Our target is tubulin-specific chaperone A from a crustacean, a protein that helps tubulin fold. The site is a largely helical surface, where charged side chains surround a hydrophobic patch near the end of the chain.

Here is the target sequence: MADPRLKQIRIKTGVVNRIAKEKQSYEKETETEKNRLLKFKENGGDSHVLKKQEEVIQESAMMITDCQKRLTAAYADLKAILENEKDLSETEEFQNASKALELALPHF

And here is our starting binder, a nanobody: QVQLQESGGGLVQAGGSLRLSCAASGHTSSIENMGWFRQAPGKEREFVGAIELSLGVTSYADSVKDRFTISRDNAKNTVYLEMNNLKPEDTAVYYCAAPAWSRRGGGPVLQYNYWGQGTQVTVSS

Predicted structure:
Amino acid sequence: MADPRLKQIRIKTGVVNRIAKEKQSYEKETETEKNRLLKFKENGGDSHVLKKQEEVIQESAMMITDCQKRLTAAYADLKAILENEKDLSETEEFQNASKALELALPHF
Amino acid sequence: QVQLQESGGGLVQAGGSLRLSCAASGHTSSIENMGWFRQAPGKEREFVGAIELSLGVTSYADSVKDRFTISRDNAKNTVYLEMNNLKPEDTAVYYCAAPAWSRRGGGPVLQYNYWGQGTQVTVSS
């Protein structure tokens, strides 16, 4: 019937893709907030507001670091499964997992 | 612990080809991926492509897809970037990079932390 290895591959593929997308979102947010901070500084912004904006940027950067740790673990887990299950290389699940590894490579 | 050295850069006419090499030395058994990046004058460093060394999975930036190919020679601990149909906008310093394990932020993380010195590629029109 259904091969449990294929279900495992699908689940772990989804974890990698979700974390990679989450990391990308925080990277965009951090870049946006850094640009806002730069403009605020150029306009002689209030020091209390500057400190608050810096805290927001630091919080986003910590989330990027957290995503990198989670992505590292999820990537390693999925890669190990594919290394052990090369017999499944023609399945849609294996090919989608390989695509997830491909999309994650820029992050390492 | 790990040293990376690029070679093969130079001046080439538009439409031409170059092959870059990245040789790894030192503690190379810990290297699982190798990446290529580039930086044009006045621009941020950008991802070009990468290869995962066990499964052979490759990844490419859209701007170089179908023109650039990454391969490796396991016996020499070397990866290659084969660049075809080069365009003036490909002019940049090209860097190879490898991830390193670190314990920053209270846990093990893998990120591109080993970098070569870079090799200049100049594409004339």

We number each chain sequentially, without an antibody numbering scheme. Every structure and every effect on binding here is computed, and none is measured in a laboratory.

At the start, the nanobody's CDR2 loop lies across target residues K79, L82, E83, L101, E102 and L105. CDR1 reaches target Y75 and K79, while CDR3 covers Q68, K69, T72 and F108. We compare each variant with the working design, meaning the best one so far.

## Variant 1

We begin with E52F and G106Y, and predicted binding is greatly reduced. Binder E52 forms a salt bridge with target K79, while G106 only grazes target K69. Phenylalanine cannot keep that bridge, and either new ring may be hard to accommodate. The variant has no reliable placement on the target, though, so we have no new contacts to inspect.

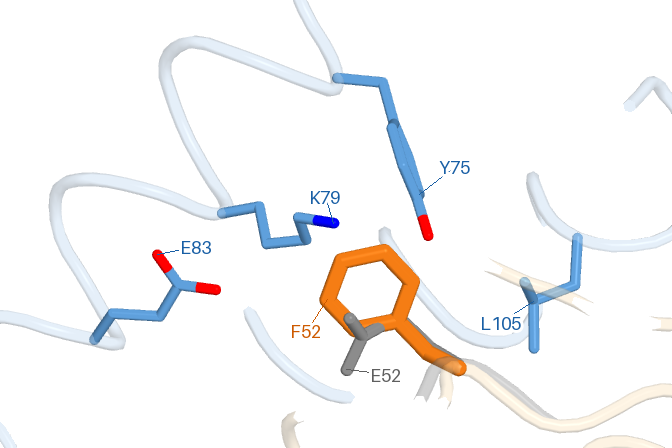
E52F overlaid on the earlier pose near target Y75, K79, E83 and L105, with the old side chain gray, the new one orange and target residues blue. Dashes in these pictures mark polar contacts in a single prediction; the text goes by what most predictions agree on, which may be fewer bonds.

## Variant 2

Next come L55E, V57A, V109I and Y112F, which the calculation strongly disfavors. Binder L55 rests against target L82 and E83, so a glutamate there would put two negative charges together. Alanine offers target L101 and E102 less surface, and phenylalanine lacks the hydroxyl that Y112 can use to bond to the target backbone. With no dependable pose, we cannot divide the blame.

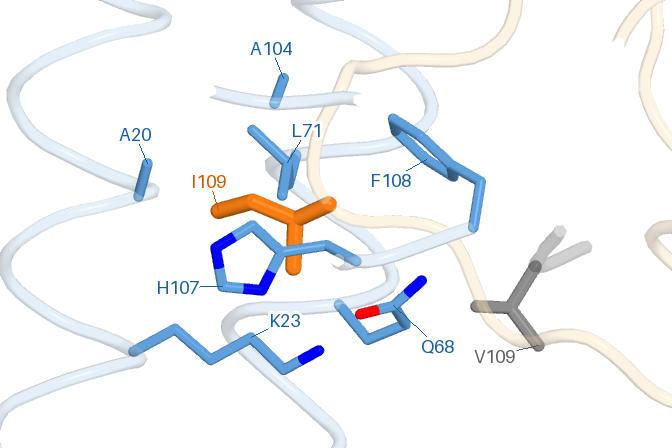
V109I superimposed on the earlier pose, with target residues including Q68, L71, H107 and F108.

## Variant 3

With E52Q and Q111F, predicted binding is again sharply reduced. Glutamine keeps the shape of binder E52 but removes the charge that pairs with target K79. Binder Q111, at the fringe of target Q68 and F108, becomes a bulky ring. Either edit could be responsible, and the modelled complex is too uncertain to tell us which.

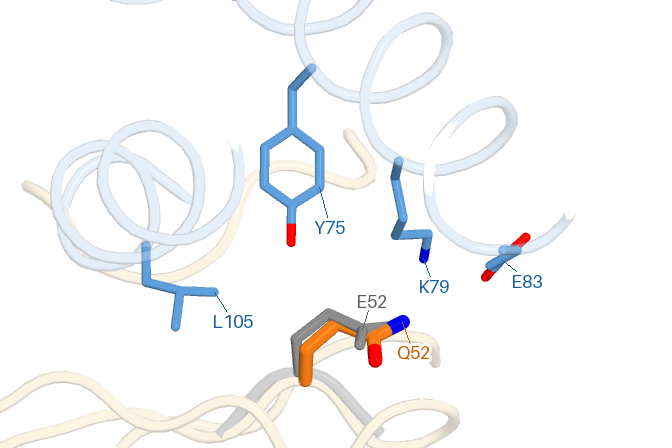
E52Q laid onto the earlier pose beside target Y75, K79, E83 and L105.

## Variant 4

The pair V57R and Y112V is heavily disfavored by the calculation. Binder V57 sits against target L101 and E102. Arginine might seem a partner for that glutamate, but it may suit the leucine poorly. Meanwhile, valine probably cannot span the distance that Y112 covers to target L105 and F108. No trustworthy pose emerges to check either idea.

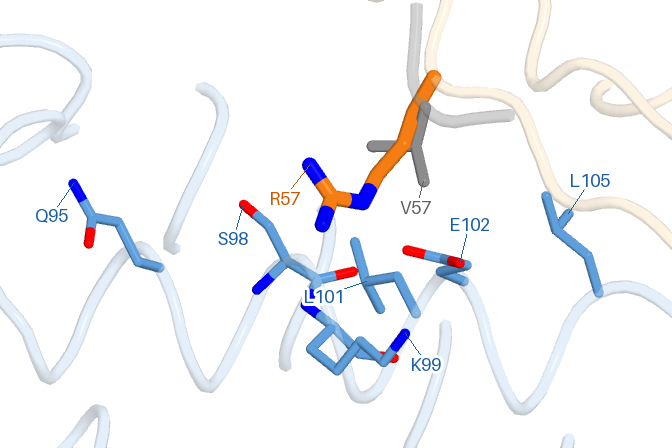
V57R overlaid on the earlier pose, near target S98, L101, E102 and L105.

## Variant 5

Now we take S54A and S59Y, and predicted binding falls a long way. Both serines make hydrogen bonds, S54 to target E83 and S59 to the backbone of target E102. Alanine has no hydroxyl, and tyrosine holds its own much farther out. Both bonds are plausibly lost, although the variant cannot be placed with confidence.

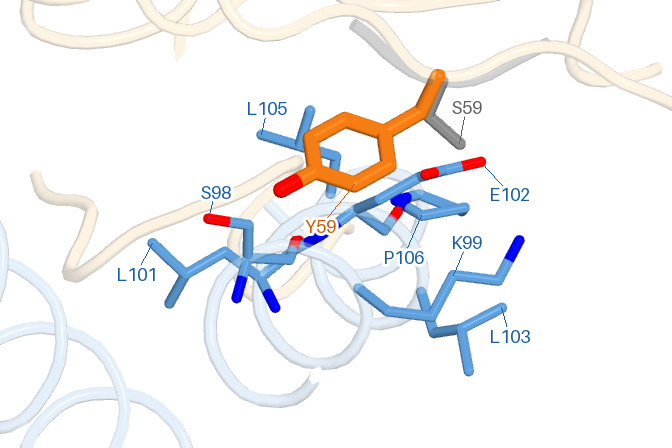
S59Y on the earlier pose, with the target stretch around E102, L105 and P106.

## Variant 6

E52L with V57I is favored by the calculation. Binder L52 gives up the salt bridge but still lies against target K79, and it also touches L105. The edit removes a negative charge close to target E83, which may offset the lost bridge. Binder I57 keeps target L101 and E102 and extends to S98.

Elsewhere, binder W101 gains target A76, and L110 gains Y75. Better nonpolar fit is a reasonable explanation, though we cannot credit either edit alone. Both enter the working design.

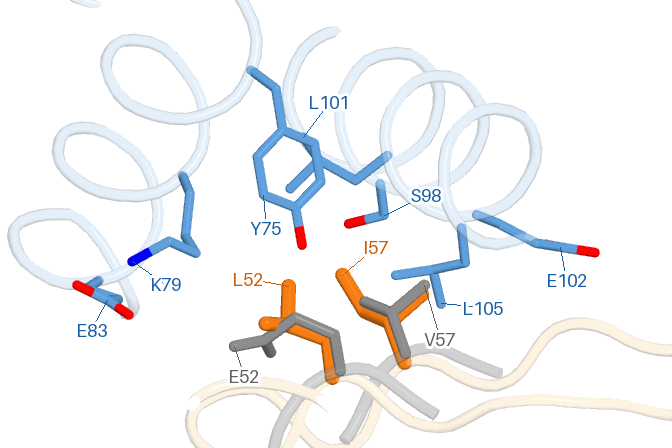
E52L and V57I among target Y75, K79, E83, S98, L101, E102 and L105.

## Variant 7

W101G and V109I together leave predicted binding greatly reduced. Binder W101 covers target T72 and A76, and V109 meets K69, but neither replacement holds a steady contact. The nanobody shifts, gaining some contacts near the target's end while losing hydrogen bonds to K69, T72 and Y75. Removing the large ring probably takes away a support for CDR3.

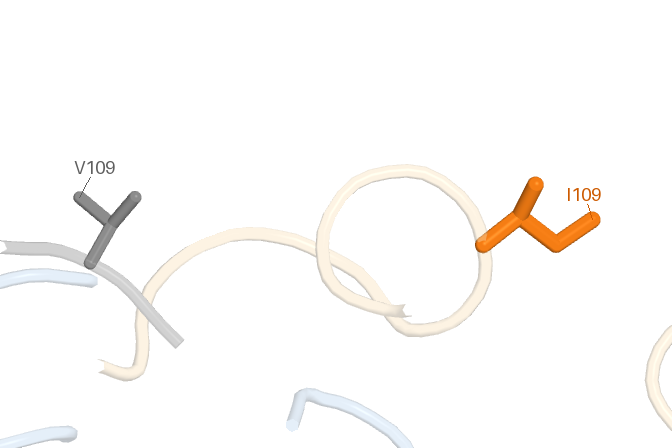
V109I with the old binder laid onto the new pose, where no target residue is near enough to draw.

## Variant 8

Here CDR2 receives S54L, L55G, I57D and S59N, and the calculation strongly disfavors the result. Positions 54 and 55 let go of the patch around target E83. The nanobody adopts a different pose, with D57 hydrogen bonding to target H48, and N59 to D46, H48 and the backbone of S47. These new bonds apparently do not make up for the original fit.

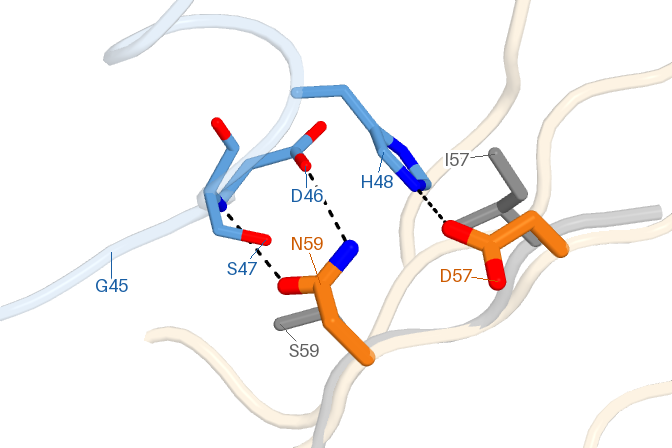
S59N and I57D near target G45, D46, S47 and H48, with the old binder laid onto the new pose.

## Variant 9

With T58I, P99L, R104L and V109I, predicted binding is improved. Binder P99 has no steady contact in the working design, whereas L99 reaches target F108. R104 only brushes target K69, but L104 lies against T65 and K69, and its backbone bonds to that lysine. Removing a positive charge beside K69 may help.

Binder I109 adds target Q68 to its contact with K69, while I58 stays peripheral. There are losses too, including the hydrogen bond from binder N33 to target Y75 and some contact with L105. We carry all four edits forward without knowing their separate shares.

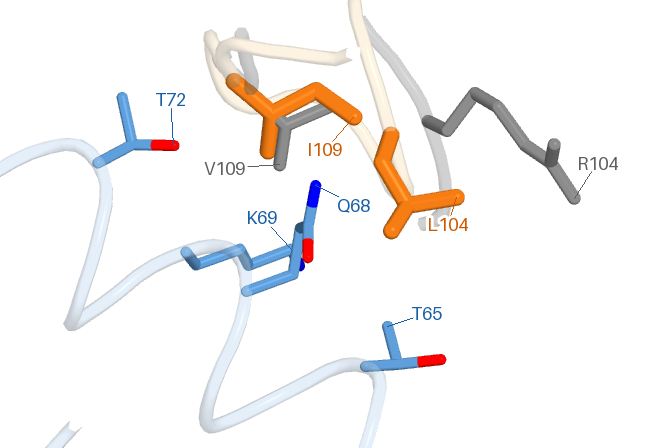
V109I and R104L beside target T65, Q68, K69 and T72.

## Variant 10

Moving to CDR1, E32N and M34I reduce predicted binding severely. Binder E32 supplies the remaining salt bridge to target K79, which neutral asparagine cannot replace. M34 has no steady target contact, so its edit might act through the nanobody's own structure. The pose is unreliable, and both explanations stay open.

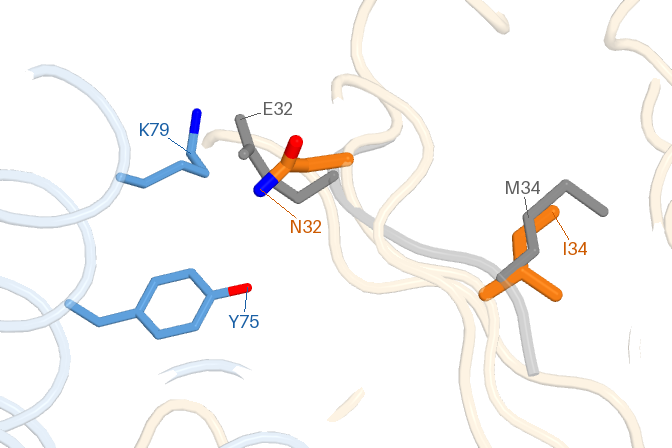
E32N and M34I superimposed on the earlier pose, with target Y75 and K79.

## Variant 11

L110D and Y112W are strongly disfavored by the calculation. Binder L110 nestles among target T72, Y75 and F108 while its backbone bonds to Q68 and T72. Aspartate would bring a charge into that largely nonpolar spot. Tryptophan, in turn, may not reproduce the bond from Y112 to the backbone of target L105. We get no credible pose to confirm this.

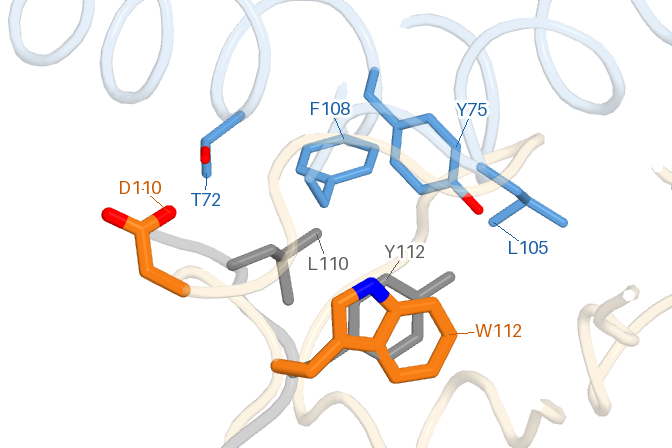
L110D and Y112W laid onto the earlier pose, near target T72, Y75, L105 and F108.

## Variant 12

Back in CDR2, A50W, L52F, L55I and S59F bring a large drop in predicted binding. Three aromatic rings arrive where smaller residues face target Y75, K79, E102 and L105, and the hydroxyl of binder S59 disappears. Isoleucine also changes the branching beside target L82. Crowding seems likely, but the new arrangement is too uncertain to read.

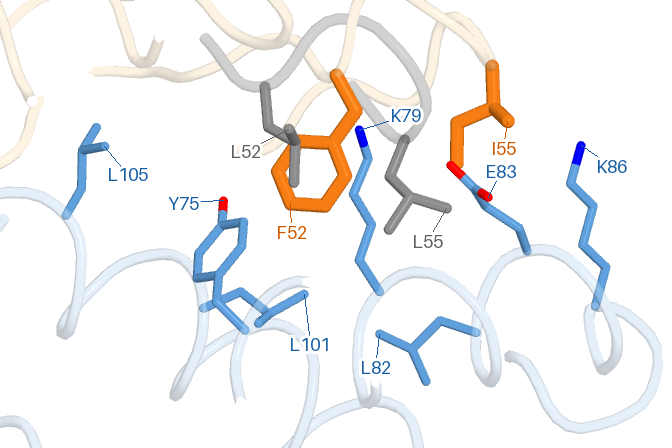
L52F and L55I with target residues including Y75, K79, L82 and E83.

## Variant 13

For I57P with G105R, predicted binding is much reduced. Binder I57 covers target S98, L101 and E102, and proline could both shrink that contact and distort the backbone. At binder position 105, arginine replaces a flexible glycine with a positive charge near target K69. These remain inferences, since the nanobody finds no convincing placement.

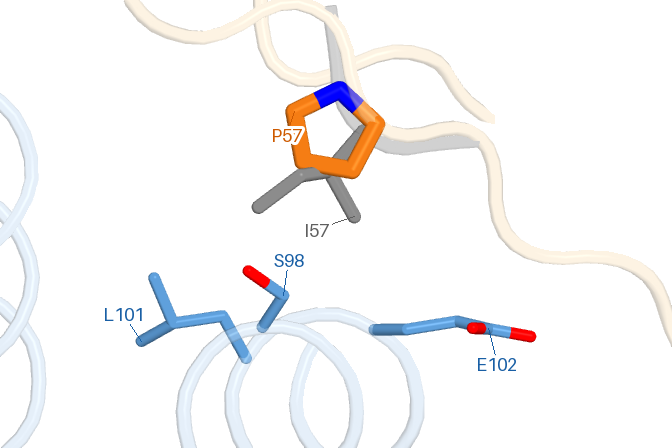
I57P overlaid on the earlier pose beside target S98, L101 and E102.

## Variant 14

The edits L55Y and Y112Q are heavily disfavored by the calculation. Tyrosine may be too large for the place L55 occupies against target L82 and E83. Glutamine can form hydrogen bonds, but it lacks the ring that Y112 sets against target F108. Again, the complex is too doubtful to show us new contacts.

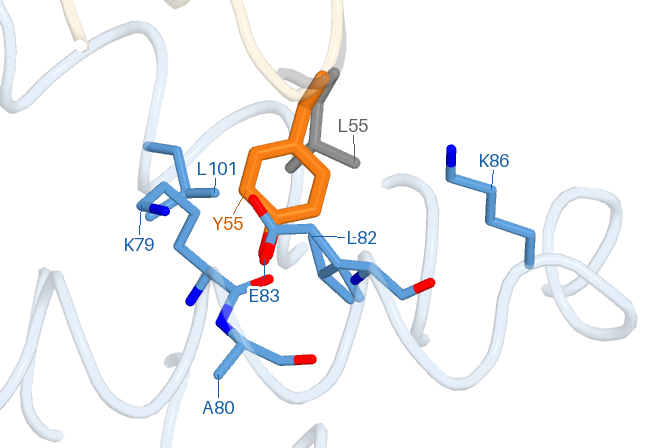
L55Y on the earlier pose, surrounded by target residues including K79, L82, E83 and K86.

## Variant 15

When we combine L99A and Y112I, predicted binding drops steeply. Both original residues touch target F108, and Y112 also bonds to the backbone of target L105. Shortening them together plausibly uncovers the phenylalanine and removes that bond, although we have no reliable pose in which to see it.

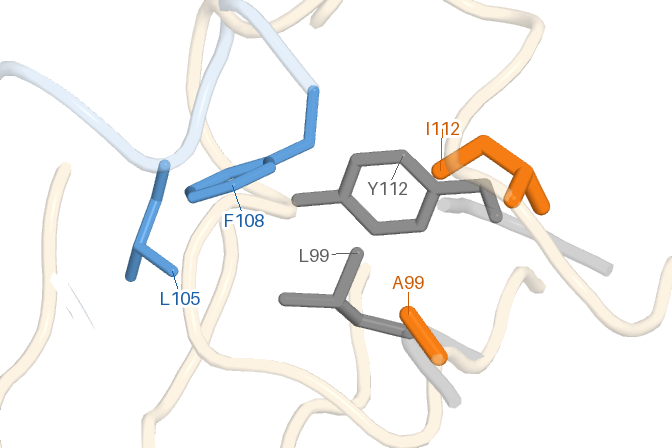
Y112I and L99A superimposed on the earlier pose, with target L105 and F108.

## Variant 16

N33A and P108L improve predicted binding. Before and after, binder position 33 only skims target L105, and position 108 only skims T72. Elsewhere, binder L55 gains target K79 while L110 loses Y75. These contacts do not explain the improvement. Both edits join the working design.

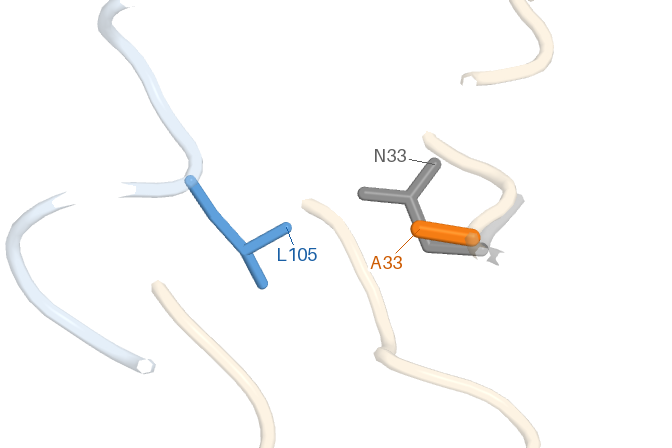
N33A next to target L105.

## Variant 17

L55G with I57T is disfavored by the calculation. Glycine gives up the contacts L55 makes with target K79, L82 and E83, and threonine keeps target E102 but loses S98 and L101. Neighboring binder residues suffer too: L52 leaves target Y75 and K79, and S54 loses its bond to E83. Binder E32 gains contact with Y75 and K79, apparently too little to compensate.

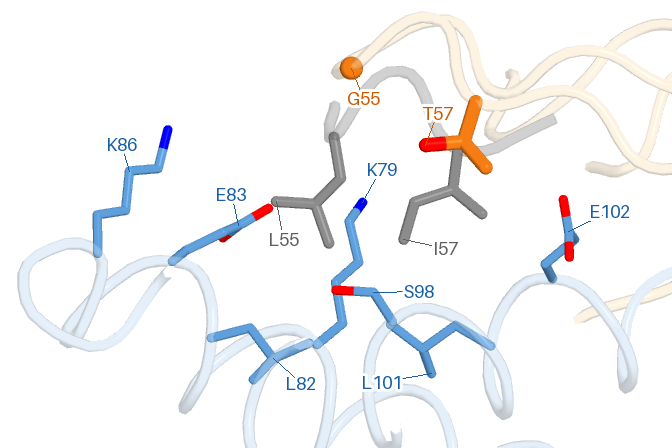
I57T and L55G with target K79, L82, E83, K86, S98, L101 and E102.

## Variant 18

With L104I and I109F, predicted binding is essentially unchanged. Binder I104 loses the contacts that leucine makes with target T65 and K69, while F109 keeps Q68 and K69 and picks up T65. The gain at one position may cancel the loss at the other. We keep the working design as it is.

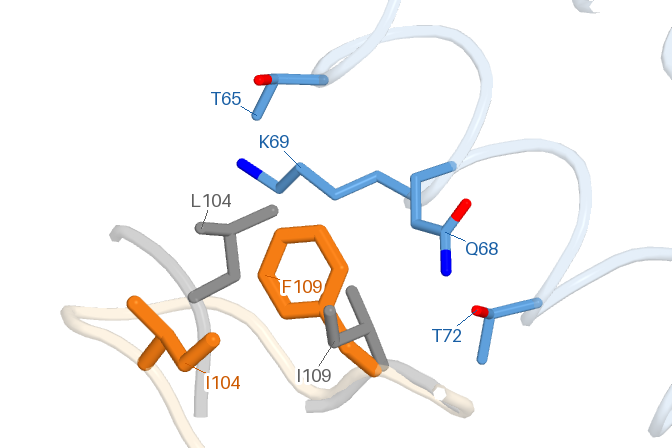
I109F and L104I beside target T65, Q68, K69 and T72.

## The design and its target

The best design overall is variant 16, which the calculation favors by a wide margin over the start, with a confidently predicted interface. It carries N33A, E52L, V57I, T58I, P99L, R104L, P108L and V109I.

Here is its sequence: QVQLQESGGGLVQAGGSLRLSCAASGHTSSIEAMGWFRQAPGKEREFVGAILLSLGIISYADSVKDRFTISRDNAKNTVYLEMNNLKPEDTAVYYCAALAWSRLGGGLILQYNYWGQGTQVTVSS

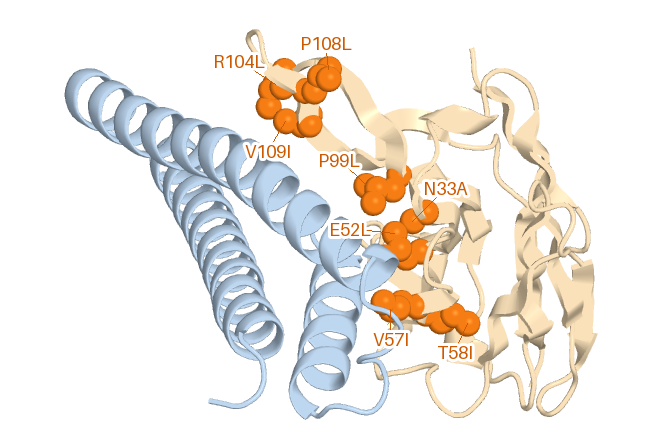
The whole final complex, with the target pale blue, the binder pale orange and the side chains that differ from the start as orange spheres.

So what does this target want from a binder? The predictions favor medium-sized hydrophobic side chains, even beside charged target residues, whose carbon stems offer nonpolar surface. In CDR2, that means L52 against target Y75 and K79, L55 against K79, L82 and E83, and I57 against S98, L101 and E102. In CDR3, L104 and I109 cover target T65, Q68 and K69, while L99 and L110 meet F108. Aromatic rings have their places too, with binder W101 over target T72 and A76, Y112 against F108, and framework F47 against P106.

The favored designs also keep particular polar links. Binder E32 pairs with target K79, S54 bonds to E83, and S59 and Y112 bond to the target backbone. The backbone of binder L110 holds target Q68 and T72.

The predictions argue against stripping CDR2 down to glycine, loading it with rings or new charges, putting an acid at binder position 110, or giving up E32 or W101. Every variant that replaces Y112 is strongly disfavored as well. Because the edits always come in groups, these are inferences about single positions. Taken together, the predictions favor keeping the polar links and existing aromatic contacts, and filling in around them with leucine and isoleucine.